# Editing an antibody Fv against DndE

The target is the DNA sulfur modification protein DndE from Pseudomonadota: MNTTLQTIDSIKLSEKQKQQLVRLKSKTGIENWNVLCRWALCMSLAEDSIPPVEEIPSDSNVEMSWKVFAGEYADVYLAVLREAYQKQSAHLEGVHFGDFLKLHLNRGISFSLSFPSYKCKGL

The starting Fv, numbered sequentially along each chain, is: VH: QITLKESGPTLVKPTQTLTLTCTFSGFSHKLILFVVSWIRQPPGKALEWLASILPENIEIYNPSLKSRLTVTKDTSKNQVVLTMTNMDPVDTATYYCARYHYGAFDYWGQGTLVTVSS VL: DIQMTQSPSSLSTSVGDRVTITCRASQDIDSELAWYQQKPGKAPKLLIYDASTLQSGVASRFSGSGSGTDFTFTISSLQPEDVATYFCQQNYLFPLTFGQGTKLEIK

Modelled complex:
């Protein structure tokens, strides 16, 4: 029995997600899409509940490779994603690993919109 | 279940530097994912937010105290550390670490009372 | 900074009574408000976030409403274990700020 390696090639945002991240940029002063996306992903993965299954379009002009998305700690983010997928996938029938990332990213972007306004000094 | 615990000195003299450590346990996820904040409460008074450390090591400080505060995160030790310089008797308070999640603080440590006196 | 003002500062009422506590923000904060319960010597416990969303594991007798500057926290039927101080907290703008608290007691 062959086990398919869980990998991610690229991430393409929906137009809704793009507009939500533009608002987050304005609130935080963080300019880089990948930093905003990783932060959003962390917020969703920090939530113990399973993200709702929903259709998420790939209809924006914002696309990045996994290497660009994940940055310096790509192996750590991949390991965290794989661990979460193994624990949650039994309740997400028919959801492939790449789609699992999209669900978490989408929920994470929604979570991040409740973040208060400030001027960012760390970036 | 997520558990947070504050540790550090309970008595500090004026002008000294306070160092507090928040230790996380019971997590299925690494501390790398969390937004962690320090919040204090002087006896009988309102809570005051001090600082937050976000994923990607983004640090946010209360502007009124920014020159005195440093927050750091060490994911290998499951710890967040607050340093507050030039302590004064008015800084006497119970100090909490808390996880910020989805617009609120959903997990809190039990708190540690820090008394600043000669 | 956004000032949060609670009313009343203290309240004494009977088991089974409806309790209402208000919180007023010094500026429009949309729905970015949380409510906490704090018992003596204990850390705050999150009850409500986003003005009206009940935290998981919190009893359904607790509720919140409002938007903009005026917010209301309600206990539909007071229980003996609800004796505590209740705080609001705005999540709209840094620095995050808390109300001064409302001490709730039972007659």

All structures and outcomes here are computer predictions, with nothing measured in a lab.

## Round 1: heavy Pro55Arg and Gly103Ala

Q: Heavy Pro55 in CDR-H2 rests against target Trp39 and Cys42, while heavy Gly103 in CDR-H3 makes no lasting contact. What happens with arginine and alanine in their places?

A: The predicted effect is strongly negative, so the starting design remains the parent sequence. No reliable pose emerges. A long, charged arginine may not fit the proline's hydrophobic site, though the alanine could also contribute.

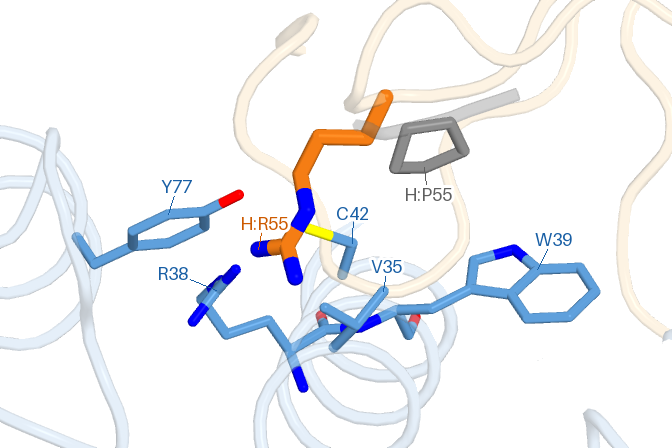
Heavy Pro55Arg is overlaid on the parent's pose near target Trp39 and Cys42, with the old side chain gray, the new orange and target residues blue. Each close-up shows one of several predicted models, with close polar atoms joined by dashes; the description keeps to bonds found in a majority of the models.

## Round 2: heavy His29Lys and Tyr100Trp

Q: Heavy His29 in CDR-H1 has no steady partner, and heavy Tyr100 in CDR-H3 lies on target Phe115 and Pro116. How do lysine and tryptophan compare?

A: Predicted affinity rises, and both edits enter the parent sequence. The lysine only grazes target Val80. The tryptophan keeps tyrosine's contacts and adds target Met43 and Ser114. Its larger ring may bury more surface, but neither edit is tested alone.

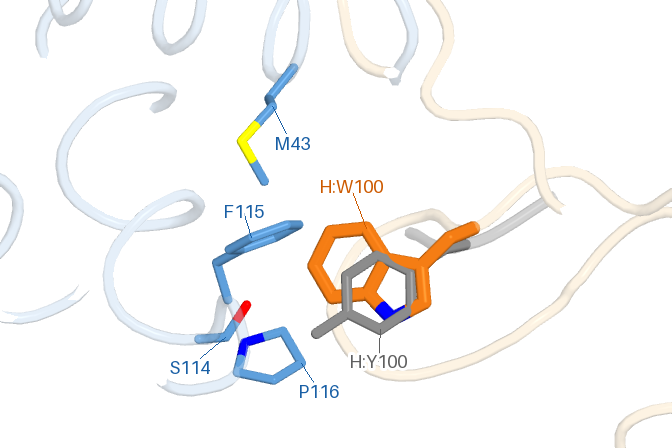
Heavy Tyr100Trp is shown with target Met43, Ser114, Phe115 and Pro116.

## Round 3: heavy Leu54Val and His101Leu

Q: Heavy Leu54 in CDR-H2 touches target Trp39 and Phe115. Heavy His101 in CDR-H3 meets target Ala46 and hydrogen-bonds to Glu47. What do valine and leucine do here?

A: The pair is predicted to be very damaging and is dropped. The valine keeps both partners, but heavy Leu101 merely brushes the target and cannot form the hydrogen bond. Depriving a carboxylate of its polar partner is a likely cost.

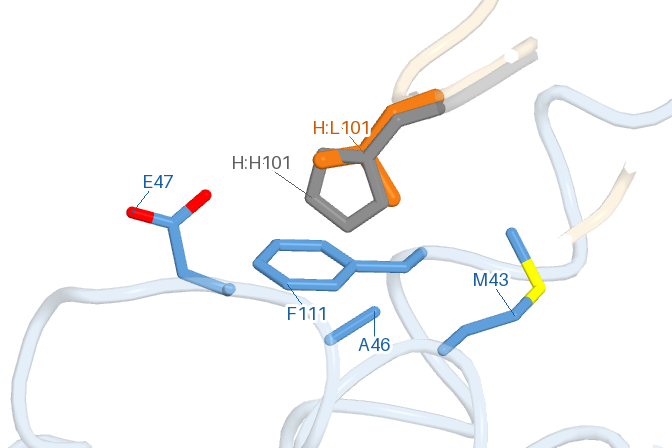
Heavy His101Leu appears beside target Met43, Ala46, Glu47 and Phe111.

## Round 4: heavy Pro55Lys and Ile58Pro

Q: In CDR-H2, heavy Pro55 contacts target Trp39 and Cys42, and heavy Ile58 contacts target Ile30. What if they become lysine and proline?

A: Predicted affinity falls sharply, and the parent sequence stands. The complex cannot be placed with confidence. Again a long cation may suit heavy position 55 poorly, and the new proline could distort the loop.

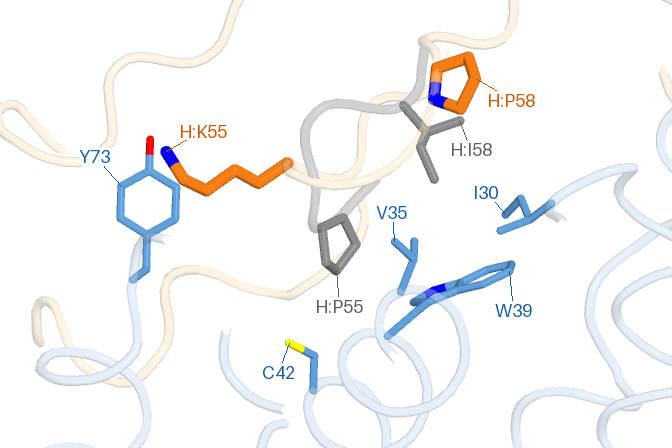
Heavy Pro55Lys and Ile58Pro are overlaid on the parent's pose near target Ile30, Trp39 and Cys42.

## Round 5: heavy Lys30Pro

Q: Heavy Lys30 in CDR-H1 has no consistent contact with the target. What does a proline change?

A: This edit is computed to be favorable and is carried forward. The proline settles against target Val80. Next door, heavy Lys29 gains a salt bridge to target Asp48 and a hydrogen bond to the backbone of target Leu45, although a few hydrophobic contacts disappear elsewhere. Proline restricts the backbone, so it may hold the loop in a shape that presents the lysine.

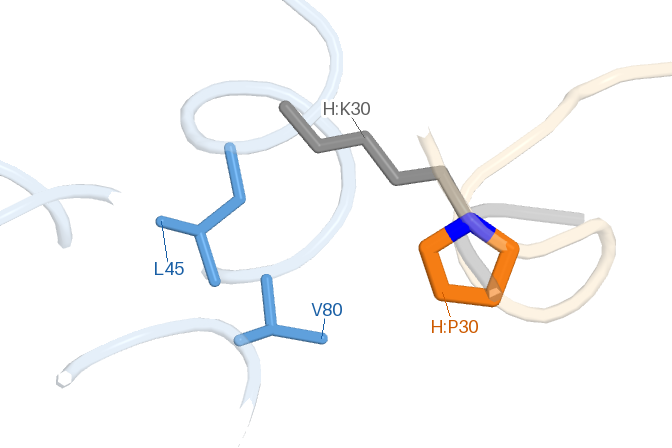
Heavy Lys30Pro is drawn with target Leu45 and Val80.

## Round 6: light Tyr92Gly

Q: Light Tyr92 in CDR-L3 forms a backbone-to-backbone hydrogen bond with target Ser117. Does removing its side chain matter?

A: Predicted affinity is lower, so tyrosine stays. The hydrogen bond survives, and the contacts offer no clear explanation. Glycine's flexibility may make the loop costlier to order.

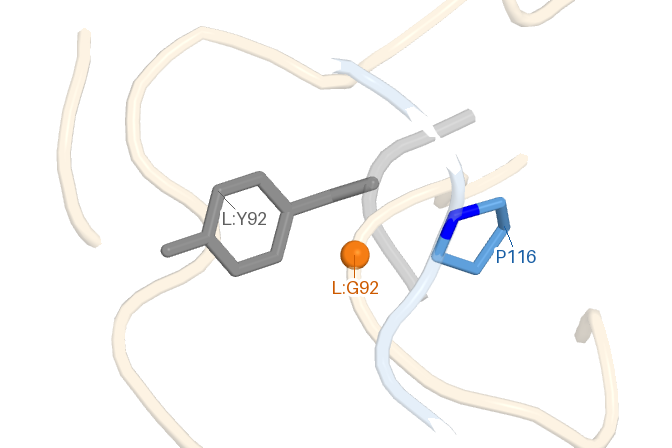
Light Tyr92Gly is shown near target Pro116.

## Round 7: heavy Glu59Asp and light Phe94Arg

Q: Heavy Glu59 in CDR-H2 skims target Cys120. Light Phe94 in CDR-L3 nestles among target Phe115, Pro116 and Tyr118, with a backbone hydrogen bond to Ser117. How do aspartate and arginine fare?

A: Together they are computed to be unfavorable, and neither is kept. The aspartate loses touch with the target. The arginine retains the ring's partners and even hydrogen-bonds to the backbone of target Pro116. Placing a charge among nonpolar rings may cost more than that bond returns.

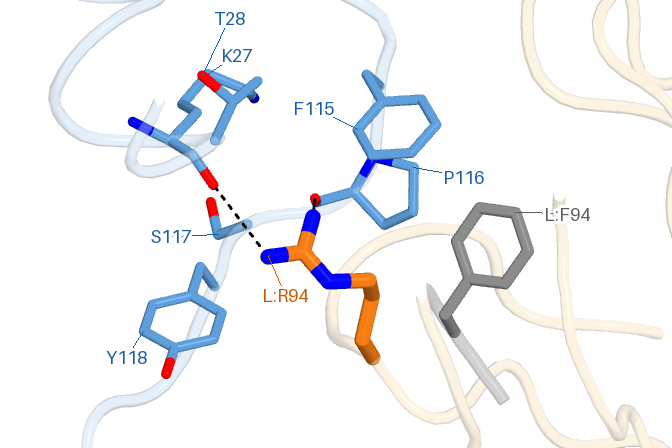
Light Phe94Arg appears with target Phe115, Pro116, Ser117 and Tyr118.

## Round 8: heavy Trp100Tyr and Tyr102Arg

Q: In CDR-H3, heavy Trp100 now touches just target Phe115 and Pro116, and heavy Tyr102 leans on target Phe111. What follows from restoring tyrosine at the first and putting arginine at the second?

A: The combination is predicted to be advantageous and becomes the parent sequence. Both positions keep their partners, and heavy Arg102 adds a salt bridge to target Glu47. That charge pairing is a plausible reason, although the two edits cannot be separated.

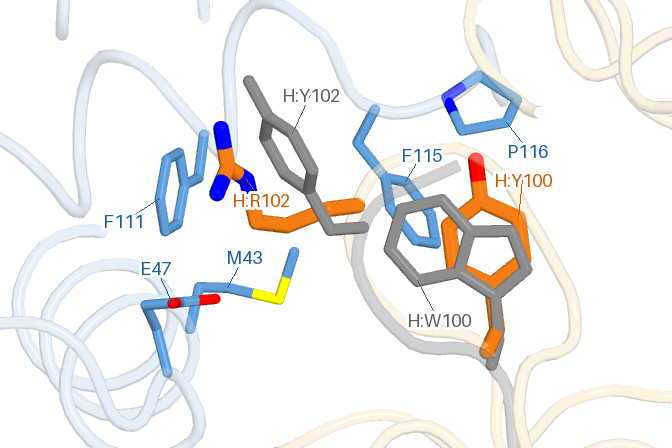
Heavy Trp100Tyr and Tyr102Arg are drawn with target Glu47, Phe111, Phe115 and Pro116.

## Round 9: heavy Phe34Ile and Ile58Arg

Q: Heavy Phe34 in CDR-H1 covers target Ala46, while heavy Ile58 lies against target Ile30 and Tyr118. What comes of isoleucine and arginine?

A: The predicted effect is negative, leaving the parent sequence unchanged. Heavy Ile34 hardly reaches target Ala46, the arginine shifts to target Trp39, and heavy Lys29 loses its salt bridge. Poorer hydrophobic fit at either site could be responsible.

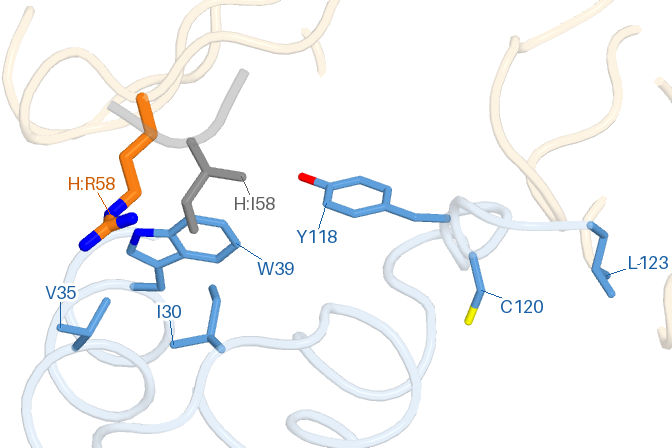
Heavy Ile58Arg is shown among target Ile30, Trp39 and Tyr118.

## Round 10: light Phe94Tyr

Q: Light Phe94 sits against target Phe115, Pro116 and Tyr118. What does one added hydroxyl do?

A: Predicted affinity falls, and phenylalanine is retained. Tyrosine makes the same contacts, so these do not explain the result, though some CDR-H2 packing is lost. As with arginine, a polar group may be costly to bury here.

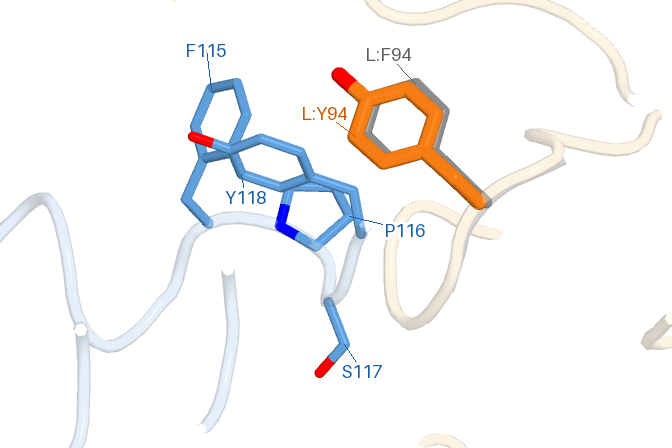
Light Phe94Tyr appears beside target Phe115, Pro116, Ser117 and Tyr118.

## Round 11: heavy Val35Met and Tyr100Ile

Q: Heavy Val35 in CDR-H1 touches target Phe115, and heavy Tyr100 spans target Phe115 and Pro116. What should we expect from methionine and isoleucine?

A: They are computed to be highly unfavorable and are set aside. The methionine additionally reaches target Met43, but the isoleucine holds no stable contact. Since tyrosine and tryptophan both engage this patch, heavy position 100 probably needs the reach of an aromatic ring.

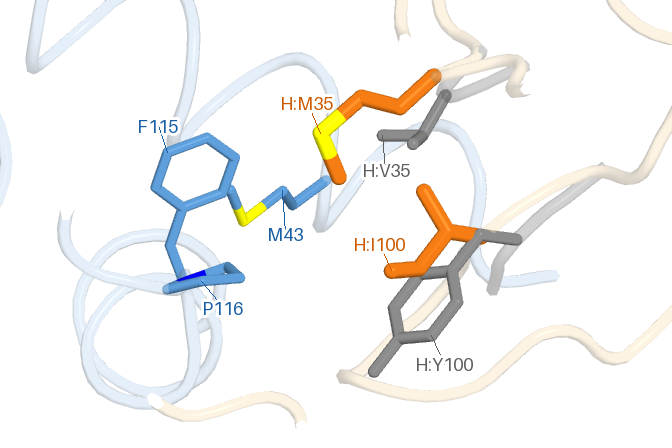
Heavy Val35Met and Tyr100Ile are drawn with target Met43, Phe115 and Pro116.

## Round 12: heavy Glu56Asp and Ala104Gly

Q: Heavy Glu56 in CDR-H2 touches the target's Val35 and Trp39, salt-bridges to its Arg38 and hydrogen-bonds to its Tyr77. Heavy Ala104 in CDR-H3 has no regular partner. What if each loses a carbon?

A: The edits are predicted to be tolerated, with little change, and the parent sequence stays. Aspartate keeps only target Arg38, salt bridge included, suggesting that charge matters more than length here. The glycine likewise has no regular partner.

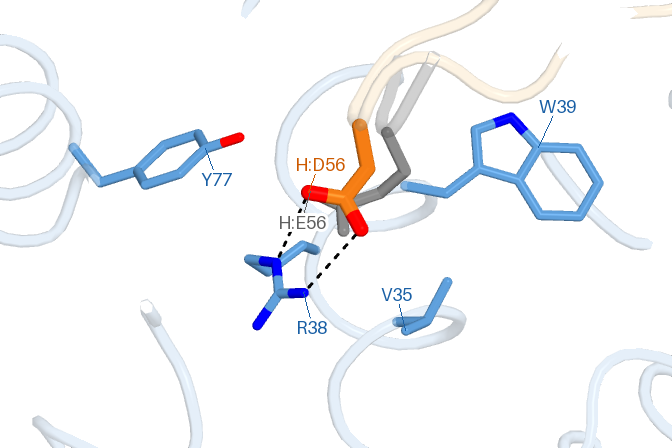
Heavy Glu56Asp is shown with target Val35, Arg38, Trp39 and Tyr77.

## Round 13: heavy Leu54Pro and Pro55Leu

Q: Heavy Leu54 contacts target Trp39, Phe115 and Tyr118, and heavy Pro55 contacts target Trp39 and Cys42. What happens when they trade places?

A: Predicted affinity is lower, so the swap is discarded. Each new residue touches only target Trp39. The composition is identical, which suggests that this surface selects for shape as well as hydrophobicity.

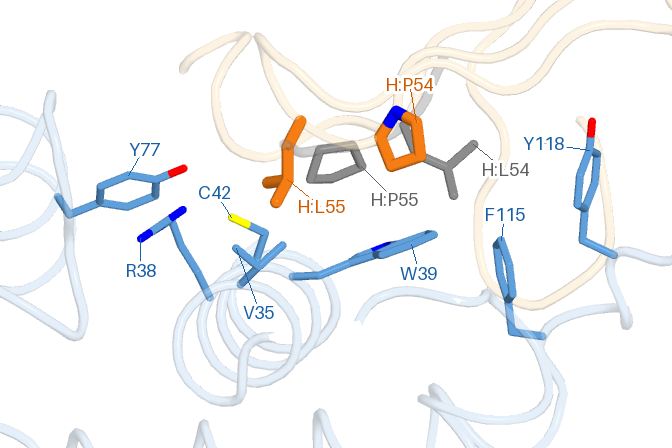
Heavy Leu54Pro and Pro55Leu appear with target Trp39, Cys42, Phe115 and Tyr118.

## Round 14: heavy Lys29His and Arg102Tyr

Q: Heavy Lys29 engages target Leu45 and Ala46 and salt-bridges to Asp48. Heavy Arg102 touches target Phe111 and salt-bridges to Glu47. How do the original histidine and tyrosine perform now?

A: The reversal is predicted to be severely damaging and is not adopted. Histidine still hydrogen-bonds to target Asp48 and the Leu45 backbone, and tyrosine still meets target Phe111. Both salt bridges are gone, however, which probably explains the drop, though each one's share is unknown.

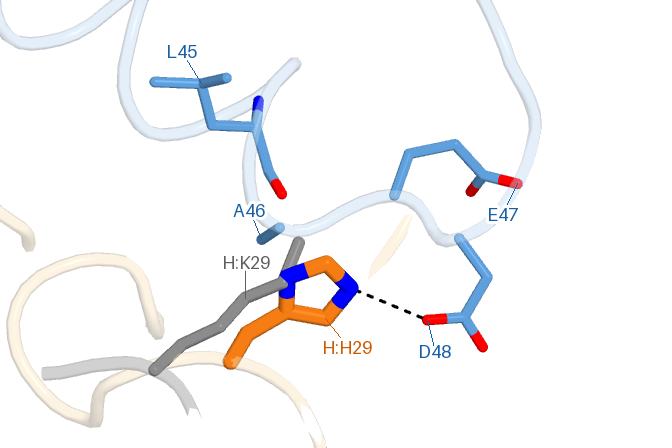
Heavy Lys29His is drawn with target Leu45, Ala46, Glu47 and Asp48.

## The resulting Fv and what DndE wants

The best design comes from round 8. It carries heavy His29Lys, Lys30Pro and Tyr102Arg, with a confidently modelled interface and predicted affinity far higher than at the start.

Its sequence is: VH: QITLKESGPTLVKPTQTLTLTCTFSGFSKPLILFVVSWIRQPPGKALEWLASILPENIEIYNPSLKSRLTVTKDTSKNQVVLTMTNMDPVDTATYYCARYHRGAFDYWGQGTLVTVSS VL: DIQMTQSPSSLSTSVGDRVTITCRASQDIDSELAWYQQKPGKAPKLLIYDASTLQSGVASRFSGSGSGTDFTFTISSLQPEDVATYFCQQNYLFPLTFGQGTKLEIK

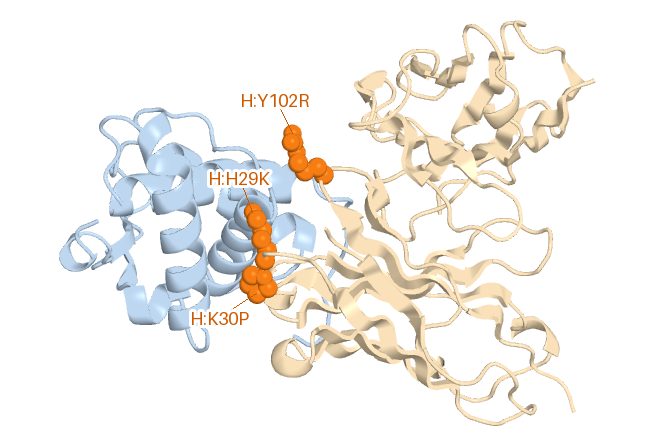
The whole complex shows the target in pale blue and the binder in pale orange, with side chains that differ from the start as orange spheres.

The predictions favor complementary charges: cations at heavy 29 and 102 facing target Asp48 and Glu47, and an acid of either length at heavy 56 facing target Arg38. They also favor a hydrogen-bonding histidine at heavy 101 and proline at heavy 30, beside target Val80.

On the hydrophobic surface, they favor an aromatic ring at heavy 100 and phenylalanine at light 94 against target Phe115 and Pro116, with heavy Leu54 and Pro55, in that order, against target Trp39. Heavy Phe34 and Ile58 also appear worth keeping.

Much of this evidence comes from paired edits, but the predictions argue against long cations at heavy 55 or 58, polar groups at light 94, glycine at light 92, and aliphatic replacements at heavy 100 or 101.